Designing a minibinder for an ACT domain-containing protein

A phenylalanine on one of the target's strands offers its ring to the binder, with other nonpolar side chains beside it and charged ones around them. The target is an ACT domain-containing protein from Bacteroidales, and the binder is a 67-residue minibinder. Every structure and binding effect here is computed, and none is measured.

Target sequence: MLLKQLSVFLENKPGRITQVTKALDEIGVNITAFNIADTSEFGILRMIVDNIDTALQALKAQGFSVRTTQVVGLVVPHQPGGMYQALEHVDKAGIEIEYMYAFAYNSKAAVIIKADDTQKLVEVLSGSGYHVLQEGELIQD

Starting binder: GPSRIEVRLRREDGKAIRAAKIDLSKPFTAADRARVNLLKELAEFVTPEDAARLRRLVRALRRLMRQ

The predicted pose of the binder on its target:
Amino acid sequence: MLLKQLSVFLENKPGRITQVTKALDEIGVNITAFNIADTSEFGILRMIVDNIDTALQALKAQGFSVRTTQVVGLVVPHQPGGMYQALEHVDKAGIEIEYMYAFAYNSKAAVIIKADDTQKLVEVLSGSGYHVLQEGELIQD
Amino acid sequence: GPSRIEVRLRREDGKAIRAAKIDLSKPFTAADRARVNLLKELAEFVTPEDAARLRRLVRALRRLMRQ
Repeated sequence: MLLKQLSVFLENKPGRITQVTKALDEIGVNITAFNIADTSEFGILRMIVDNIDTALQALKAQGFSVRTTQVVGLVVPHQPGGMYQALEHVDKAGIEIEYMYAFAYNSKAAVIIKADDTQKLVEVLSGSGYHVLQEGELIQD
Repeated sequence: GPSRIEVRLRREDGKAIRAAKIDLSKPFTAADRARVNLLKELAEFVTPEDAARLRRLVRALRRLMRQ
């Protein structure tokens, strides 16, 4: 039910992100969303892809350090202030958001959320009527 | 000195990483919280011994940030 993110360790050297995207392009894997967290010493590239098992094996075969991470996808509510209201539910439940990043999905906005209690996050958002993305929903337009 | 923590870790391939410098003499910022969360994430990419050490450090830092 939860989405899976690819998490790729990158040395801070030129061209590493390009190498990852080239590797995925060569095997026909689409990147739906991405984010990078970096320091002066290293980075972690976070990606949502349409065929994560194939992508994982291909990147490992090319020598990248790569893992999968369970994350929550939330469709941004259509109404003004809807995102604020969703995050307020999360905060009131005592859930710590560790990071999040946005992307476009079916002419809507969506966010990827990594939190300290992923199952509680899903329960809070789904129980409050928000659209939590399921594995497979991101394969289409 | 003792008011600063420099985090140095080893990848499974043996290469060293200087993961973070954290200044304990100042109030923690949003950037410091993000750094600690990144250290948690980094634990997936280092040796098991360093991952255990890093997870202990992350727990300790989070406790300090809640005070």

That ring is target Phe9, which the binder meets with two strands and its first helix. Each round mutates the incumbent, the best binder so far. Residues belong to the binder unless marked as the target's.

1. Q: What does Lys15Gln, on the second strand, do? A: Predicted affinity is about the same, and the incumbent stays. Lys15 forms a salt bridge with target Glu11, and glutamine replaces it with a hydrogen bond, while Leu38 loses contact with target Ala37. A neutral polar partner seems to serve as well as a charged one.

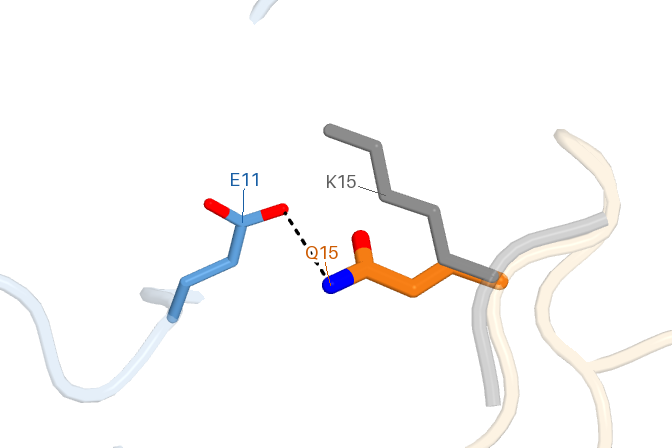
Lys15Gln beside target Glu11, with the old side chain gray, the new one orange and the target blue. Only one of the repeated predictions is pictured each time, with dashes for its possible hydrogen bonds; the discussion ignores those that don't recur across predictions.

2. Q: How does Glu12Ile, in the loop between the strands, fare? A: The modelled interaction holds level, so Glu12 remains. Either side chain only grazes target Arg67, which probably leaves isoleucine little to bury. Elsewhere, the salt bridge from Arg18 to target Glu41 disappears without evident cost.

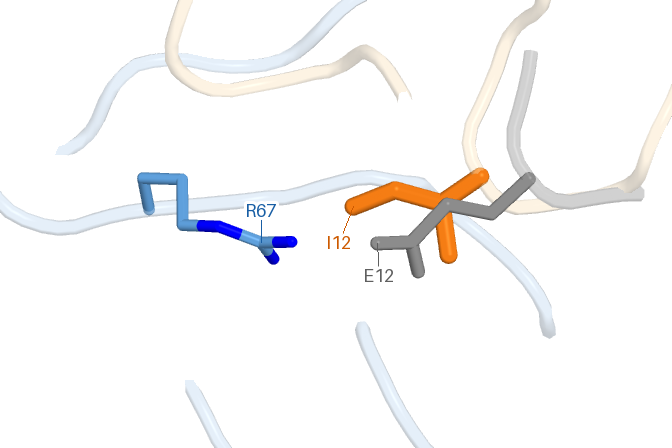
Glu12Ile near target Arg67.

3. Q: Does Arg33Lys, on the first helix, matter? A: It is computed to be neutral and is not kept. The positive charge is preserved, and neither residue holds a lasting contact with the target. Arg18 again loses its salt bridge to target Glu41, suggesting that this pairing is dispensable.

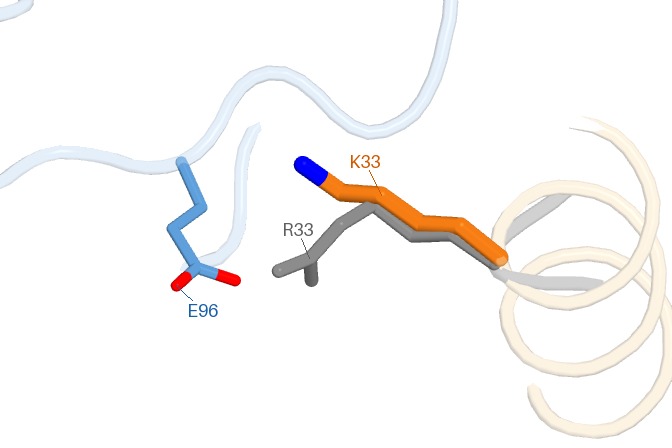
Arg33Lys, shown with target Glu96.

4. Q: What happens with Glu6Arg on the first strand, Leu38Phe on the first helix and Arg62Glu on the second? A: The combination underperforms in silico and is dropped. Position 6 has no steady contact either way, and Phe38 meets target Ala37, Phe42 and Ile44 as leucine does. Glu62 gives up a salt bridge with target Glu98 and puts negative charge near target Glu96, while Asn37 and Lys40 loosen their hold on target Glu98. Repulsion is a plausible cause, though no mutation is isolated.

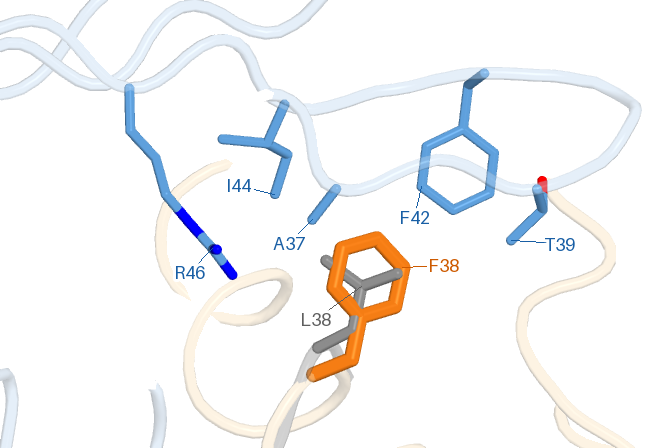
Leu38Phe among target Ala37, Thr39, Phe42, Ile44 and Arg46.

5. Q: And Ala19Arg, on the second strand, with Leu38Ile and Arg62Asn? A: Predicted affinity is lower, so the incumbent stands. In the incumbent, Ala19 brushes target Phe42, Leu38 rests on the nonpolar patch and Arg62 pairs with target Glu98. The variant cannot be placed reliably, so its contacts are unknown. Added bulk, altered branching or lost charge could each contribute.

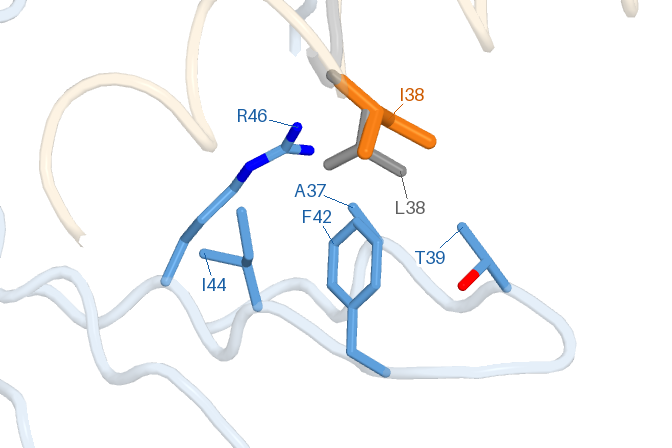
Leu38Ile with target Ala37, Phe42, Ile44 and their neighbors.

6. Q: What follows from Glu44Asn, on the first helix? A: Expected affinity hardly moves, and Glu44 stays. Both residues hydrogen-bond to target Arg67 through their own backbone, which may explain why removing the side chain's charge matters so little.

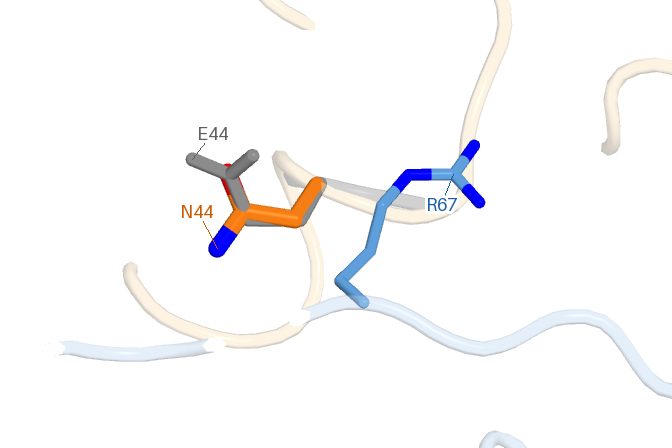
Glu44Asn beside target Arg67.

7. Q: How does Arg11His, on the first strand, compare? A: It is expected to enhance affinity and becomes the incumbent. Histidine still lies against target Phe9, but trades the salt bridge with target Glu11 for a hydrogen bond to target Ser65. Glu12 also gains a bond to that serine. A compact polar ring may seat this region better, even though Asp13 now approaches the like charge of target Glu11 and Leu38 leaves target Ala37.

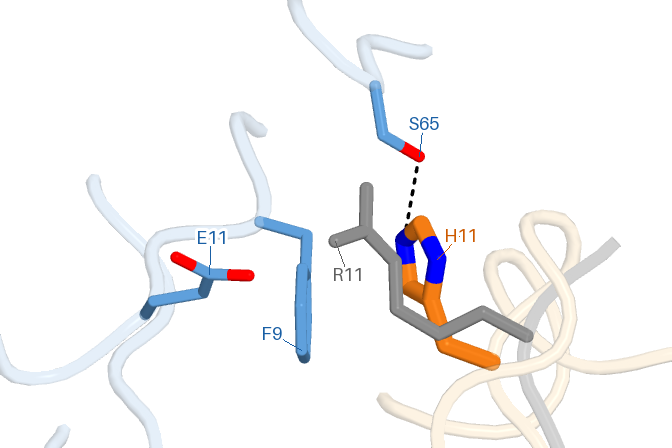
Arg11His with target Phe9, Glu11 and Ser65.

8. Q: What of Ile17Thr on the second strand, with Asn37Leu, Glu41Asn and Phe45Glu on the first helix? A: The modelled interaction gets far weaker, and the set is discarded. In the incumbent, Ile17 and Phe45 cover target Phe9, Asn37 touches target Glu98, and Glu41 pairs with target Arg46. No trustworthy placement emerges for the variant. Making the nonpolar cover polar is a likely cost, but the blame cannot be divided.

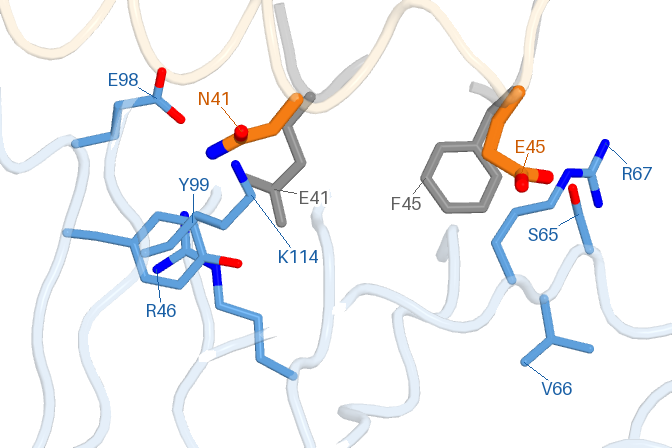
Phe45Glu and Glu41Asn, overlaid on the earlier design's pose, near target Arg46, Ser65, Val66 and Arg67.

9. Q: Does shortening a side chain with Glu44Asp change anything? A: The variant ties in silico and is not adopted. Aspartate keeps both the charge and the backbone hydrogen bond to target Arg67, so glutamate's extra reach appears unnecessary.

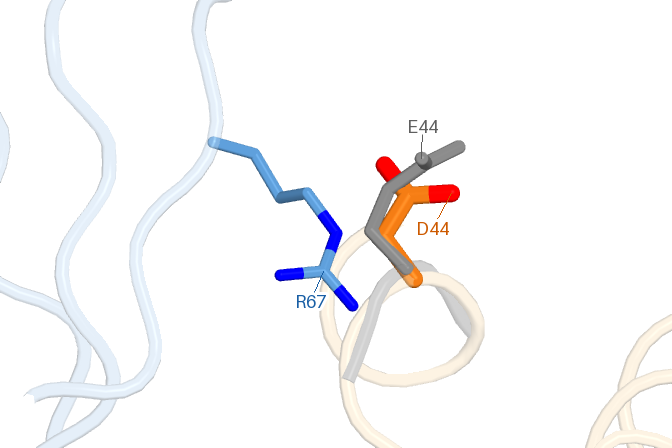
Glu44Asp next to target Arg67.

10. Q: What does Leu38Tyr do alone? A: It is computed to be unfavorable, and leucine stays. Leu38 rests on target Phe42, whereas tyrosine lies against target Ala37, Thr39 and Ile44. Leu42 loses target Phe42 as well. The larger ring touches more of the target but seems to disturb a fit that suits leucine's shape.

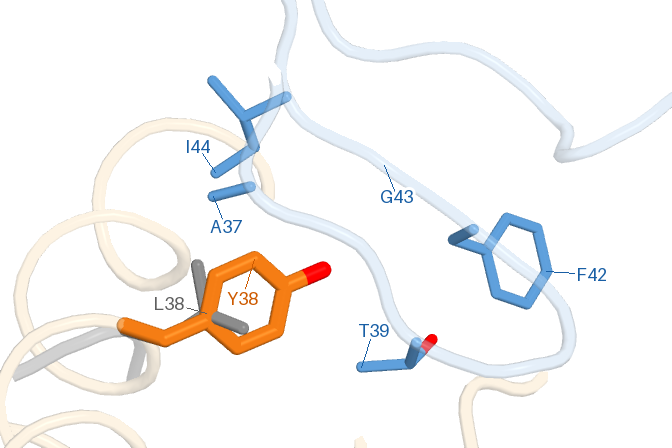
Leu38Tyr among target Ala37, Thr39, Phe42, Gly43 and Ile44.

11. Q: Where does Lys15His lead? A: To much the same predicted affinity, leaving Lys15 in place. Lysine forms a salt bridge with target Glu11 but also sits near the positive target Lys13. Histidine only skims target Phe9 and Glu11. Lost attraction and relieved repulsion may cancel, or, as glutamine also suggests, this position contributes little.

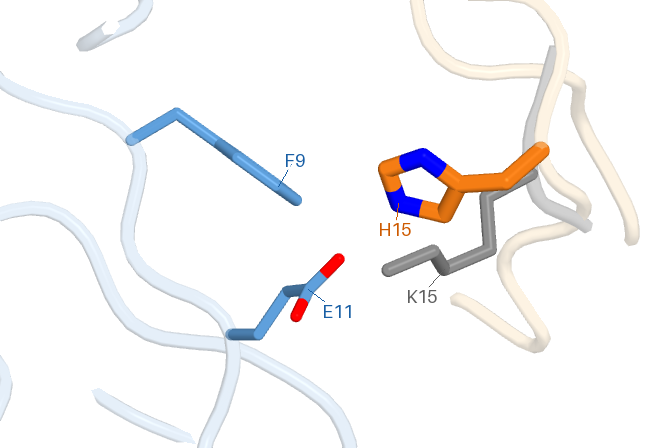
Lys15His near target Phe9 and Glu11.

12. Q: How do Leu38Arg, Leu42Ala, Phe45Tyr and Arg62Tyr, all helical, fare together? A: They are expected to reduce affinity sharply, and none is kept. Arg38 touches target Thr39 instead of target Phe42, and Ala42 no longer reaches target Phe9. Tyr45 bonds to the backbone of target Ser7 but loses target Ile44 and Val66, while Tyr62 forfeits the salt bridge to target Glu98. Eroded nonpolar packing and lost charge pairing may both count.

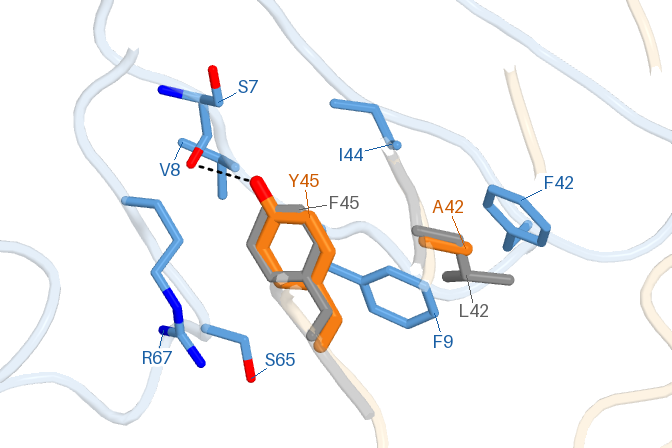
Phe45Tyr and Leu42Ala with target Ser7, Phe9, Phe42, Ile44 and nearby residues.

13. Q: What about Glu12Asp and Glu41Gln, with Arg18His on the second strand? A: The modelled interaction gets weaker, and the incumbent holds. Asp12 keeps a salt bridge with target Arg67 but loses the bond to target Ser65. His18 touches target Glu41 without arginine's salt bridge. Gln41 exchanges its salt bridge with target Arg46 for hydrogen bonds to that arginine and target Ser7. Small polar losses may add up, although Leu38 regains target Ala37.

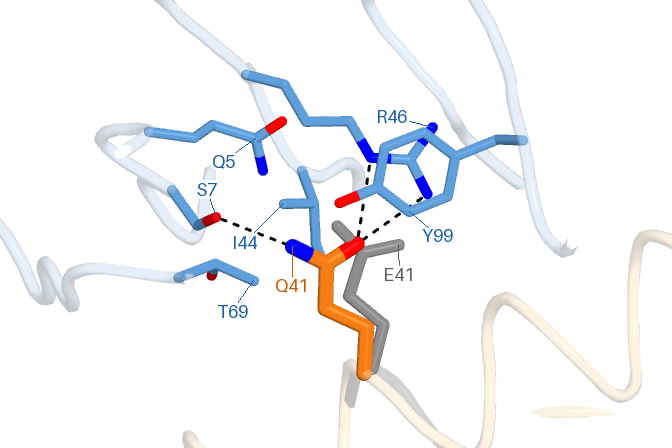
Glu41Gln with target Ser7, Ile44, Arg46 and their neighbors.

14. Q: What about Ile17Leu, Glu41Ser and Arg62Lys? A: This variant outperforms the incumbent in silico and replaces it. Leu17 keeps target Phe9 but leaves target Phe42. Ser41 hydrogen-bonds to target Arg46, giving up the salt bridge and contact with target Ile44. Lys62 pairs with target Glu96 as well as Glu98, and Leu38 gains target Ala37 and Asp38. The small serine may let the helix settle while lysine suits the acidic patch, but their shares are unknown.

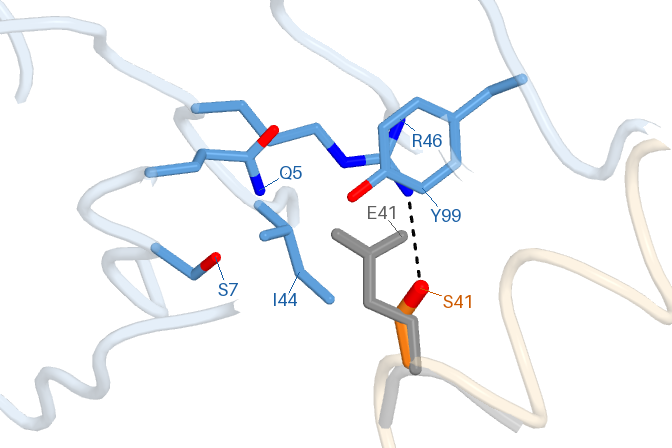
Glu41Ser amid target Gln5, Ser7, Ile44, Arg46 and Tyr99.

15. Q: How does the design respond to Asn37Gln, Leu38Tyr and Glu44Lys? A: Predicted affinity is much lower, and all are rejected. Gln37 bonds to target Glu96 instead of the backbone of target Glu98. Tyr38 adds target Thr39, and Lys44 adds hydrogen bonds to target Thr68 and Thr69. Meanwhile, Lys62 loses its salt bridge to target Glu98. Round 10 makes tyrosine a suspect, but the contacts, many of them gains, do not explain so large a drop.

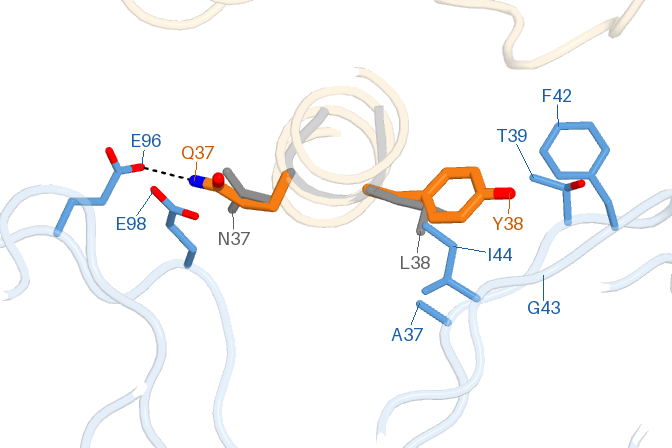
Leu38Tyr and Asn37Gln with target Thr39, Phe42, Glu96, Glu98 and nearby residues.

16. Q: What is the effect of Leu9Val, on the first strand? A: The modelled interaction gets stronger, and Val9 is carried forward. Neither residue has a persistent contact with the target, and Asn37 loses its hydrogen bond to the backbone of target Glu98. The contacts do not explain the gain. Valine's general preference for strands is one possibility.

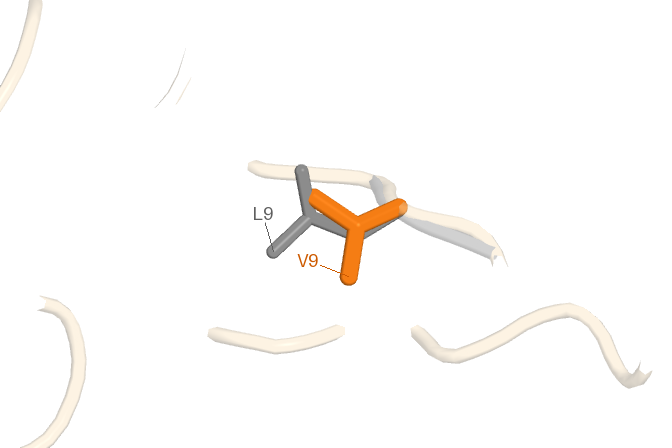
Leu9Val, with no target residue close enough to draw.

17. Q: How does Glu44Asp behave in this incumbent? A: Once more it is computed to be neutral, so the incumbent is unchanged. The backbone hydrogen bond to target Arg67 persists, consistent with a contact that tolerates either length of acidic side chain.

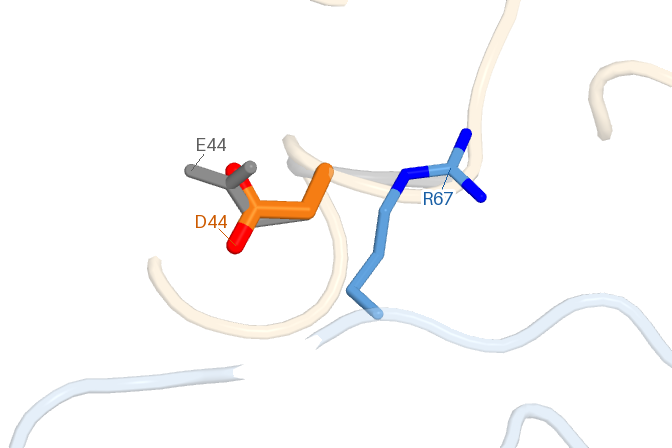
Glu44Asp alongside target Arg67.

18. Q: What does Leu42Tyr do, on the first helix? A: It is computed to be strongly unfavorable, and Leu42 remains. Leucine lies against target Phe9 and Phe42. Tyrosine keeps target Phe9, adds target Ile44, and hydrogen-bonds to target Thr39 and the backbone of target Phe42. However, neither it nor Leu38 now packs against target Phe42. The new polar bonds apparently cannot replace that nonpolar fit.

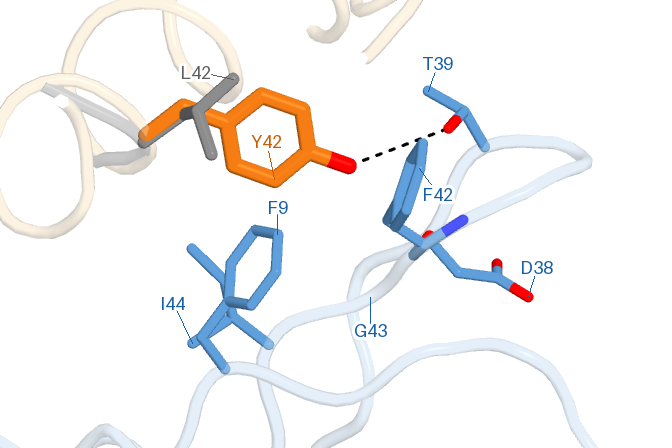
Leu42Tyr among target Phe9, Thr39, Phe42, Ile44 and their neighbors.

19. Q: What comes of Leu17Ile and Glu44Asp, with Lys26Arg in a loop and Arg35Leu on the first helix? A: Predicted affinity is higher, and all are adopted. Position 17 keeps target Phe9, position 44 keeps its backbone bond to target Arg67, and position 26 still has no steady contact. Leu35 now grazes target Thr39, and Asn37 recovers its bond to the backbone of target Glu98. Glu44Asp is neutral alone, and these modest changes single out no cause.

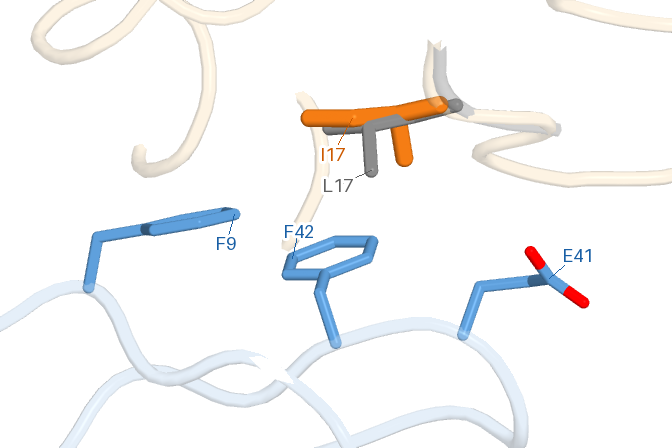
Leu17Ile with target Phe9, Glu41 and Phe42.

The design from round 19 is the best overall. It far outperforms the start in silico, and its interface is predicted with confidence. It carries Leu9Val, Arg11His, Lys26Arg, Arg35Leu, Glu41Ser, Glu44Asp and Arg62Lys, with position 17 back at isoleucine.

Final binder: GPSRIEVRVRHEDGKAIRAAKIDLSRPFTAADRALVNLLKSLADFVTPEDAARLRRLVRALKRLMRQ

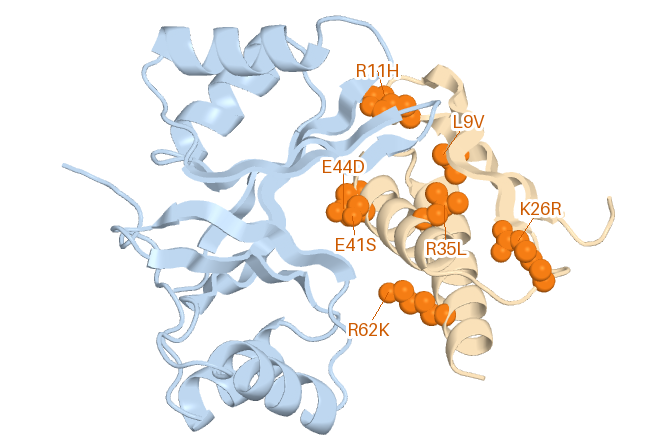
The final complex, with the target pale blue, the binder pale orange and side chains that differ from the start as orange spheres.

What does this target want from a binder? The predictions favor a closely fitted nonpolar center, with Leu38, Leu42 and Phe45 covering target Phe9, Phe42 and Ile44, joined by isoleucine or leucine at position 17. Single mutations support the leucines at 38 and 42, whereas the case for Phe45 rests on its broad contacts and on combined mutations.

Around that center, the predictions favor histidine at 11, against target Phe9 and Ser65, and valine at 9, which has no steady target contact. With less certainty, they favor a small hydrogen-bonding residue at 41, facing target Arg46, and a positive charge at 62, facing target Glu96 and Glu98. Asn37 and Lys40 also hold target Glu98. Position 15 tolerates glutamine or histidine, and position 44 accepts asparagine or aspartate.

The predictions argue against tyrosine at 38 or 42, even when it adds contacts. They also disfavor combinations that put charge into the nonpolar center or remove the positive charge at 62.